A glycine on one of the target's strands lends its backbone to a hydrogen bond with the starting binder, a 63-residue minibinder. The target is a NIF system FeS cluster assembly NifU N-terminal domain-containing protein from an unclassified Bacteroides, and the sequence may be just one domain of it.

Target sequence: MVTIRKILKDCGYSDKAIAYYINRVNVGVIDKPTIQHAITGPCGDTIEYYFIIESNVIREVKFLAIGCPGIYSSGSALTTMILGKTPEQAIRLHVEDIVDFLEGVPEMKMECVVLAKKGMDEALVNL

Starting binder: RKKYRPLGKVVLDFSPEEGASEEIFEEADRILESIIKKNPDKKLFVEIRITLTSFQVTIYIEE

Predicted starting complex, target first:
């Protein structure tokens, strides 16, 4: 039996990365966000973040994306990792931290992780 | 280096409010299984893209 989950595993996604993608963790919009920012990569993949920031703490964060499962897994991971943190703490995260949190993604999807991190950094440095 | 040729593309639509539900994933699974059964001796590669309103599966054949 062939499933989307099996295909993703065969490509090198971990069980955790697949679970975050399938469950759409933190996918959505926020009405009247403190910050709304989108970034588009060279291949047309896009990720858009929505933040509520109060007292220098990220209180809520959601994202939308257009792209592969890699951009969704990365967005879901990153938004989970930064909830409750300050923008400065979030910016200090590295791409490697995201990959470690997800317990692995395919090497050819590393540009998705980079794009997700870059988009978040751009959103937060303009505070 | 191996080459891949597009075989076909499946697009499953969803509303932006509901997103890609489990039913969308289940339908994608059924369609993929059907395509694989129709191409039993071929090595297939699958690319998945999600937009705000669609779940897209592009199937390639390895030459």
């Amino acid at each position: 039996m062939v499933t989307i989950r099996k295909i993703l595993k065969d490509c090198g996604y971990s069980d955790k990365a697949i679970a975050y993608y399938i469950n759409r963790v933190n996918v959505g919009v926020i009405d009247k966000p403190t910050i709304q920012h989108a970034i588009t990569g060279p291949c047309g993949d896009t990720i858009e973040y929505y933040f509520i920031i109060e007292s220098n703490v990220i209180r809520e964060v959601k994202f939308l994306a257009i792209g592969c499962p890699g951009i969704y897994s990365s967005g879901s991971a990153l938004t989970t990792m930064i909830l409750g943190k300050t923008p400065e703490q979030a910016i200090r995260l590295h791409v490697e931290d995201i990959v470690d949190f997800l317990e692995g993604v395919p090497e050819m999807k590393m540009e998705c992780v980079v794009l997700a991190k870059k988009g978040m950094d751009e959103a937060l440095v303009n505070l | 280096r191996k080459k891949y040729r597009p075989l076909g593309k499946v697009v499953l639509d969803f509303s932006p409010e509901e997103g890609a539900s489990e039913e969308i994933f289940e339908e994608a699974d059924r369609i993929l299984e059907s395509i694989i059964k129709k191409n039993p001796d071929k090595k297939l590669f699958v690319e998945i893209r999600i937009t705000l309103t669609s779940f897209q599966v592009t199937i390639y054949i390895e030459e």

All structures and binding outcomes here come from a prediction model, and none is measured.

That glycine is target G67. The binder's second strand and the loop after it lie beside it, while the binder's first helix covers target V2, T3, I4, I7, Y21 and I22. Every substitution is made in the binder, on the running best.

The first variant is I50L, on the second strand, where isoleucine rests against target Y21 and Y72 and forms the backbone bond to G67. It ranks about level with the start and is set aside. Leucine keeps the bond and the Y72 contact but leaves Y21, apparently at little cost.

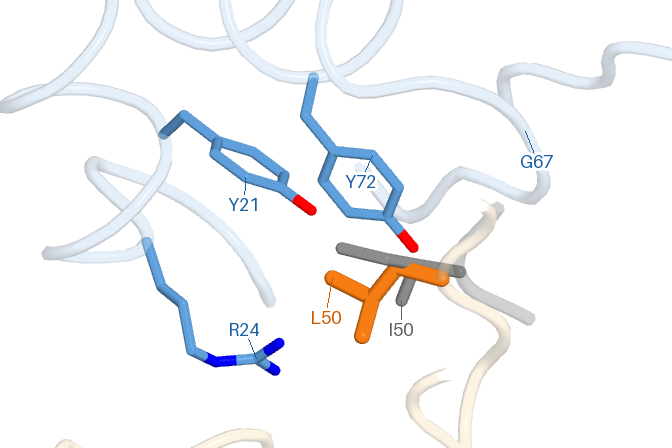
I50L near target Y21, R24, G67 and Y72, with the old side chain gray, the new one orange and target residues blue. In every panel, a dashed line is a polar contact in that particular model; some don't hold up in repeat predictions, and the text doesn't count them.

L52P replaces a loop leucine that leans on target L64. The ranking holds steady, and leucine stays. Proline also meets L64, so either nonpolar side chain seems to serve.

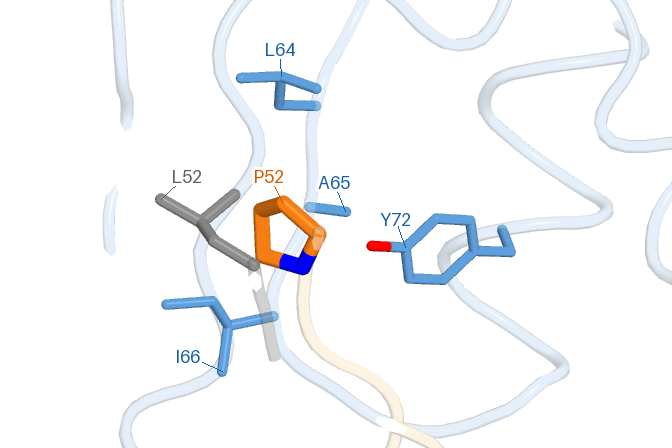
L52P with target L64, A65, I66 and Y72.

I50T returns to the isoleucine beside target Y21, Y72 and G67. This variant outperforms the start in silico and becomes the running best. Threonine retains the G67 bond and Y72 contact and adds a hydrogen bond to Y21. Binder I48 also gains target L8, and binder L52 gains target I66. A small hydroxyl-bearing side chain may suit the tyrosine and let the strand settle closer.

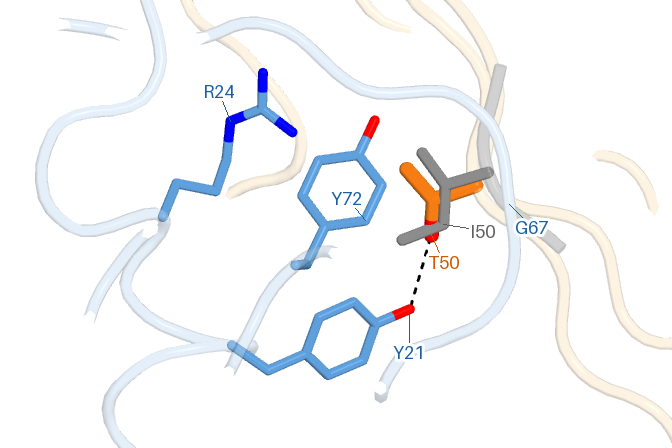
I50T with target Y21, R24, G67 and Y72.

In the first helix, A28Q alters an alanine that sits against target I4. The variant ranks far worse and is dropped. No reliable placement of the binder emerges, so there are no new contacts to read. Probably a long polar side chain does not fit where a methyl group did.

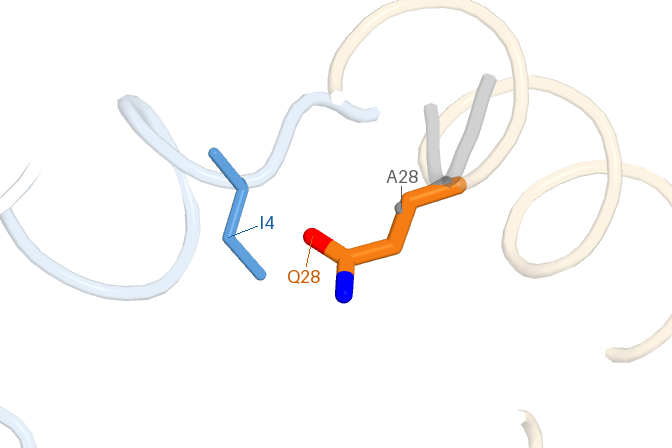
A28Q with target I4.

A20L changes a loop alanine that only grazes target R24. It performs on a par with the running best and is not kept. Leucine reaches target Y21 and R24, so there is room here, but filling it brings no evident gain.

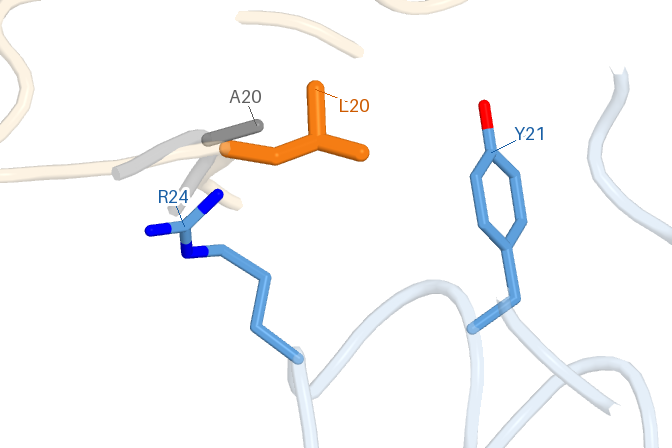
A20L with target Y21 and R24.

E22M swaps out a glutamate early in the first helix, in faint contact with target N23. It ranks better and is carried forward with I50T. Methionine lies against target M1 and I22. Binder F25 and D29 also pick up M1, and D29 gains a hydrogen bond to the backbone of target T3. In exchange, binder F25 and A28 leave target I4, and binder I36 leaves target V2. The flexible nonpolar side chain likely helps gather the target's N-terminus against the helix.

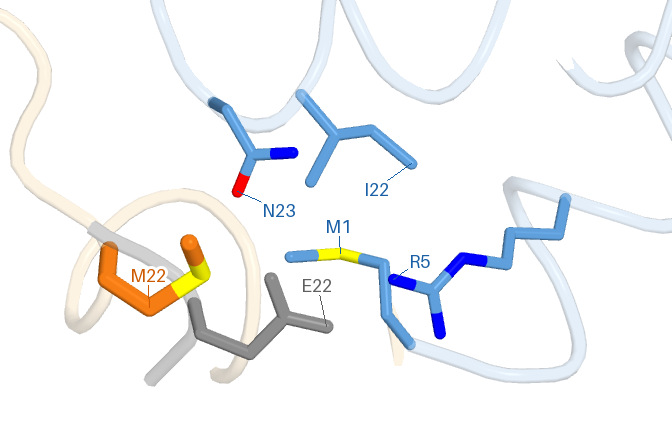
E22M with target M1, R5, I22 and N23.

M22H then replaces that methionine and its contact with target M1 and I22. The variant underperforms by a wide margin, so methionine remains. Histidine still touches I22 and hydrogen-bonds to target N23, but M1 slips away from binder positions 22, 25 and 29, and the bond from binder D29 to target T3 goes too. Like glutamate, histidine seems too polar to hold M1.

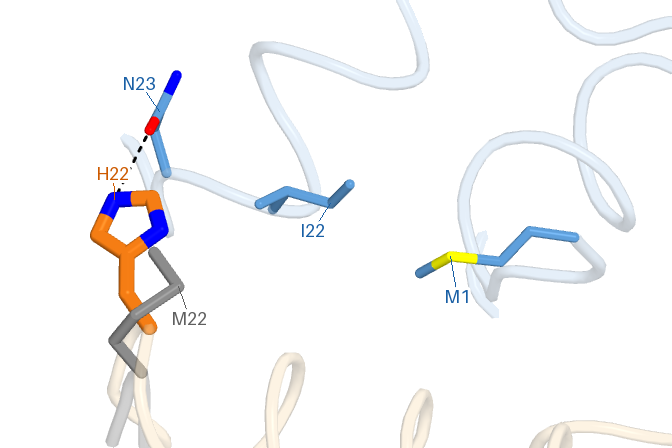
M22H with target M1, I22 and N23.

D29F concerns a helix aspartate that contacts target M1, T3 and I4 and hydrogen-bonds to the backbone of V2, T3 and I4. It ranks much worse and is discarded. The model cannot place this binder with confidence. A carboxylate is well suited to capping the free backbone NH groups at the start of a target helix, whereas a phenyl ring cannot do so and may crowd them.

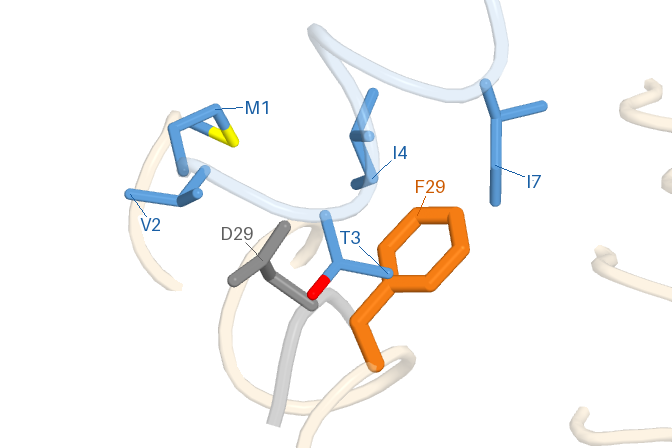
D29F laid onto the earlier design's pose, with target M1, V2, T3, I4 and I7.

On the second strand, R49F replaces an arginine that forms a salt bridge with target D45 and touches G67. The ranking is essentially unchanged, and arginine is retained. Phenylalanine lies over target I66 and G67, while binder L32 loses target I4. Either the salt bridge contributes little or the new nonpolar contact offsets it.

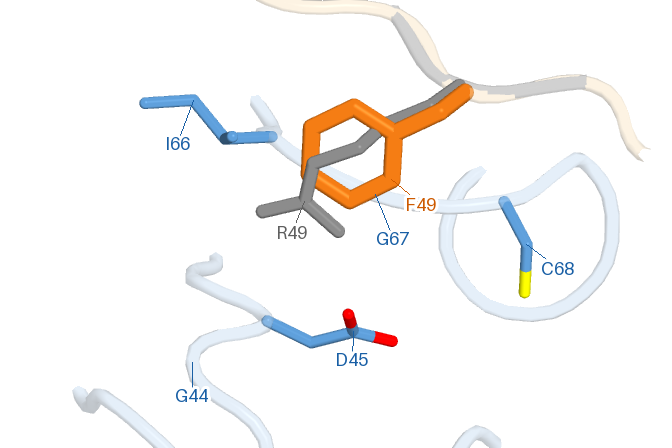
R49F with target G44, D45, I66, G67 and C68.

F55V shrinks a third-strand phenylalanine that now just brushes target Y21. This variant underperforms in silico and is left behind. Valine makes no consistent target contact, although the bond from binder T50 to target Y21, which comes and goes between models, reappears. So small a contact loss hardly explains the result, and the ring may instead support the binder's own core.

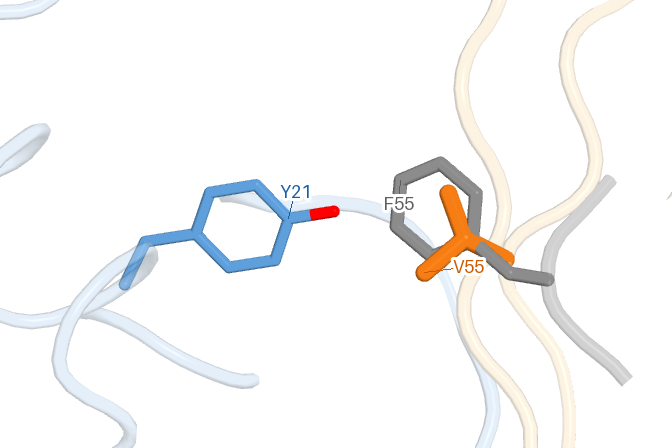
F55V with target Y21.

D29A revisits the aspartate bonded to the backbone of target V2, T3 and I4. It ranks worse, and aspartate stays. Alanine touches V2 and T3 but makes none of those hydrogen bonds. Among other shifts, binder F25 trades target M1 for I4. With phenylalanine, this suggests that losing the carboxylate is costly and adding bulk costlier still.

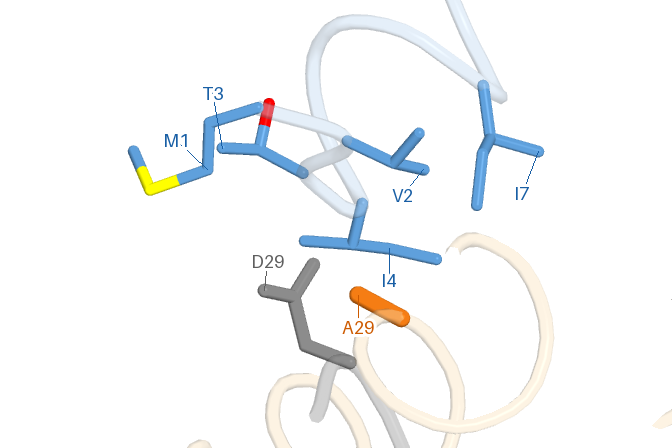
D29A with target M1, V2, T3, I4 and I7.

E26I changes a helix glutamate at the fringe of target M1. The variant neither gains nor loses appreciably and is not adopted. Isoleucine is just as marginal to M1, which may be why its hydrophobicity adds nothing.

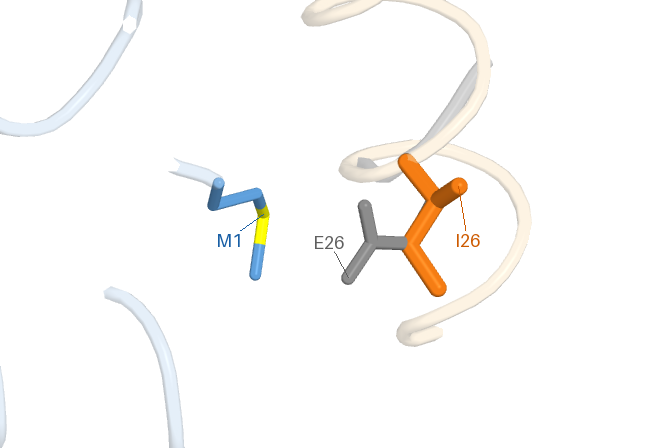
E26I with target M1.

Next is I48T, at a second-strand isoleucine resting on target P69. It underperforms heavily, leaving the running best in place. Threonine only skims target Y21, G67, C68 and P69. Binder A20 also loses its backbone hydrogen bond to target R24, and binder L32 loses target I4. A smaller, polar side chain probably leaves this nonpolar patch poorly filled.

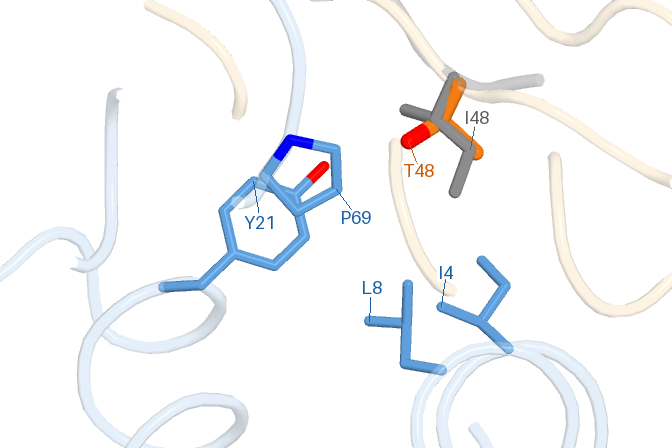
I48T with target I4, L8, Y21 and P69.

I36V trims a helix isoleucine that lightly touches target T3 and I7. The result ranks worse and is not carried on. Valine meets target V2, and binder F25 and A28 return to target I4. However, F25 and D29 of the binder lose target M1, and D29 loses its bond to target T3. This resembles the arrangement before E22M, so the trim may undo part of that gain.

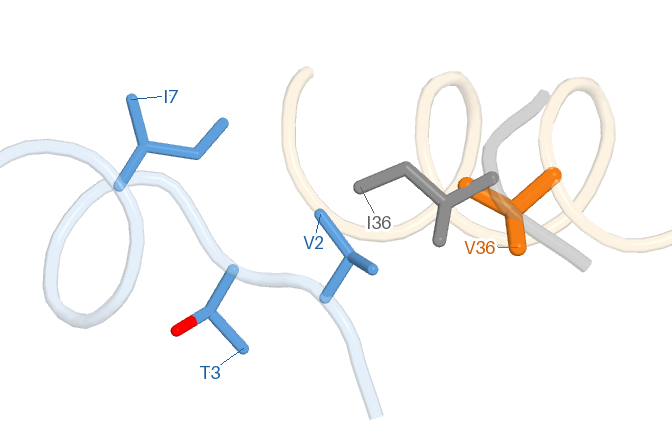
I36V with target V2, T3 and I7.

E33A shortens a helix glutamate with only a glancing contact to target T3. It ranks far below the running best and is dropped. Alanine has no lasting target contact, and again binder F25 and D29 lose target M1 and the D29 bond to T3 disappears. The effect looks indirect, since the glutamate's own contact is too slight to account for it.

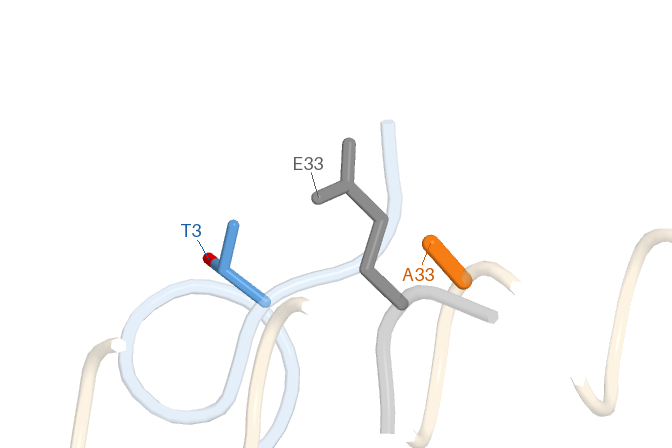
E33A with target T3.

I48V removes a single carbon from the isoleucine on target P69. The variant underperforms sharply, so isoleucine stays. Valine still touches P69, and the contacts do not explain the drop. Because valine is nonpolar yet fares badly like threonine, lost volume is a plausible shared cause.

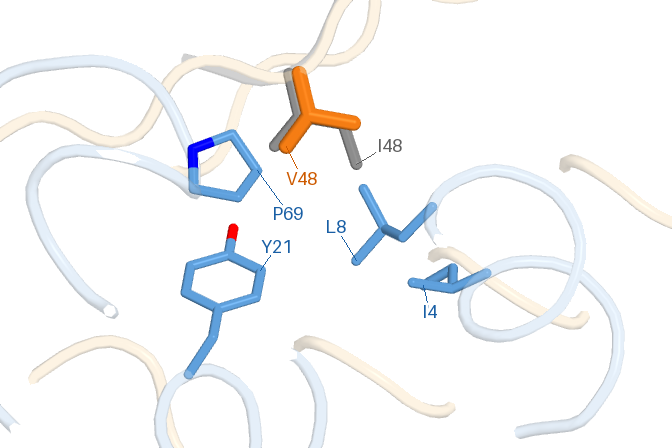
I48V with target I4, L8, Y21 and P69.

A20G alters the loop alanine whose backbone now hydrogen-bonds to target R24. It ranks much worse and is set aside. Glycine loses that bond and keeps only a trace of contact with R24. Leucine was tolerated here earlier, so the likely problem is the extra backbone freedom of glycine.

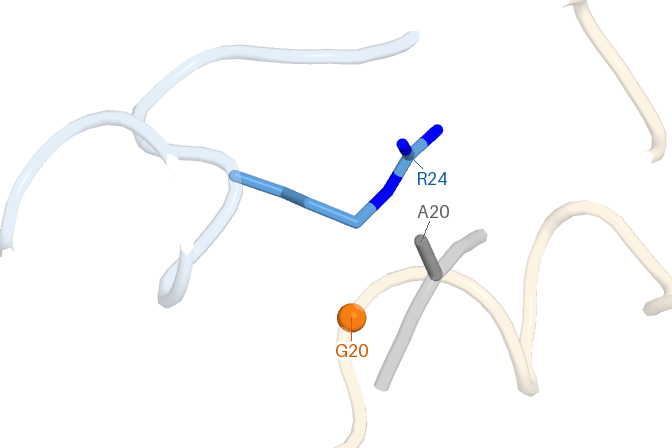
A20G with target R24, the old binder laid onto the new pose.

E33M puts methionine in place of the glutamate that grazes target T3. This variant underperforms the running best and is not kept. Methionine grazes T3 too, while binder A20 loses its bond to target R24 and binder L32 loses target I4. Methionine costs less than alanine did, hinting that both length and charge matter, though the direct contacts do not show why.

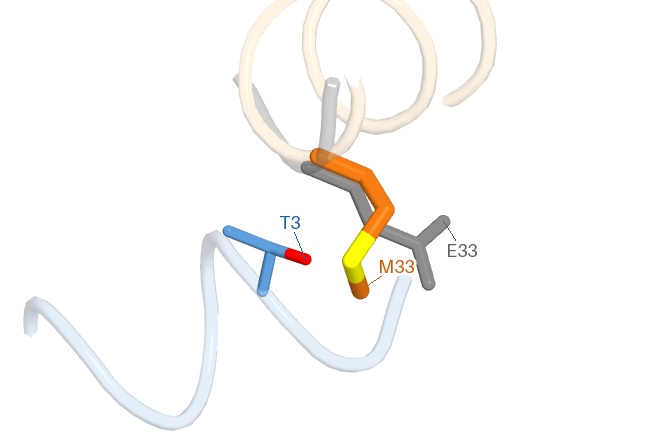
E33M with target T3.

I48F puts an aromatic ring where isoleucine rests on target P69. It outperforms in silico and becomes the running best. Phenylalanine keeps P69 and extends to target I4, I7 and L8. Binder A20 adds contact with target R24, while binder L32 gives up target I4. The ring appears to fill a nonpolar pocket that isoleucine fills only partly, and valine and threonine even less.

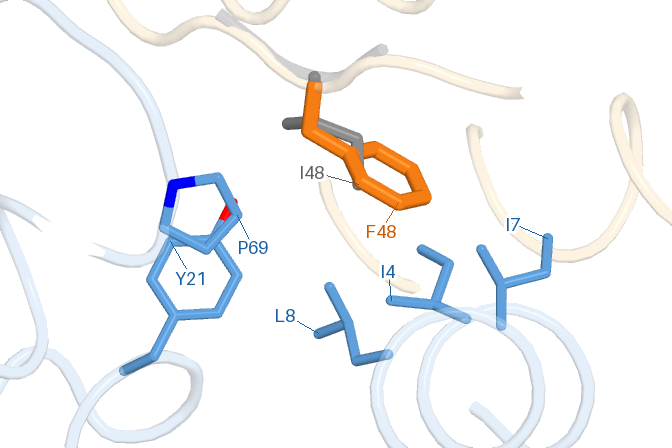
I48F with target I4, I7, L8, Y21 and P69.

The best design overall combines I50T, E22M and I48F. It ranks far better than the start, and its interface is predicted with confidence.

Final binder: RKKYRPLGKVVLDFSPEEGASMEIFEEADRILESIIKKNPDKKLFVEFRTTLTSFQVTIYIEE

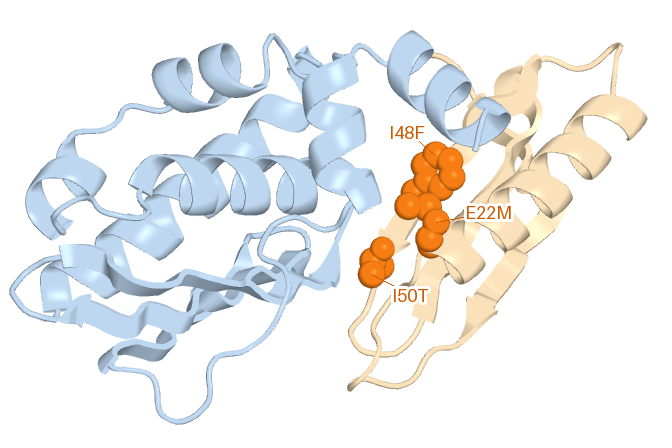
The final complex, with the target pale blue, the binder pale orange and the side chains that differ from the start as orange spheres.

The predictions favor a large nonpolar side chain at binder position 48, with phenylalanine spanning target I4, I7, L8 and P69 and binder L32 and V46 also covering I7. They favor aspartate at binder 29, bonded to the backbone of target T3 and I4, and methionine at binder 22, against target M1 and I22 with binder F25 alongside. At binder 50 they favor threonine, next to target Y72 and backbone-bonded to G67. Its hydrogen bond to target Y21 is absent from the final model, so that bond may not be the reason.

Binder positions 26, 49 and 52 tolerate the substitutions tried, as position 20 does leucine, but none of these improves the ranking. The predictions disfavor smaller side chains at binder 48, loss of the carboxylate at 29, polar residues at 22, glutamine at 28 and glycine at 20. They also favor keeping binder E33, I36 and F55, which hardly touch the target yet rank worse when replaced.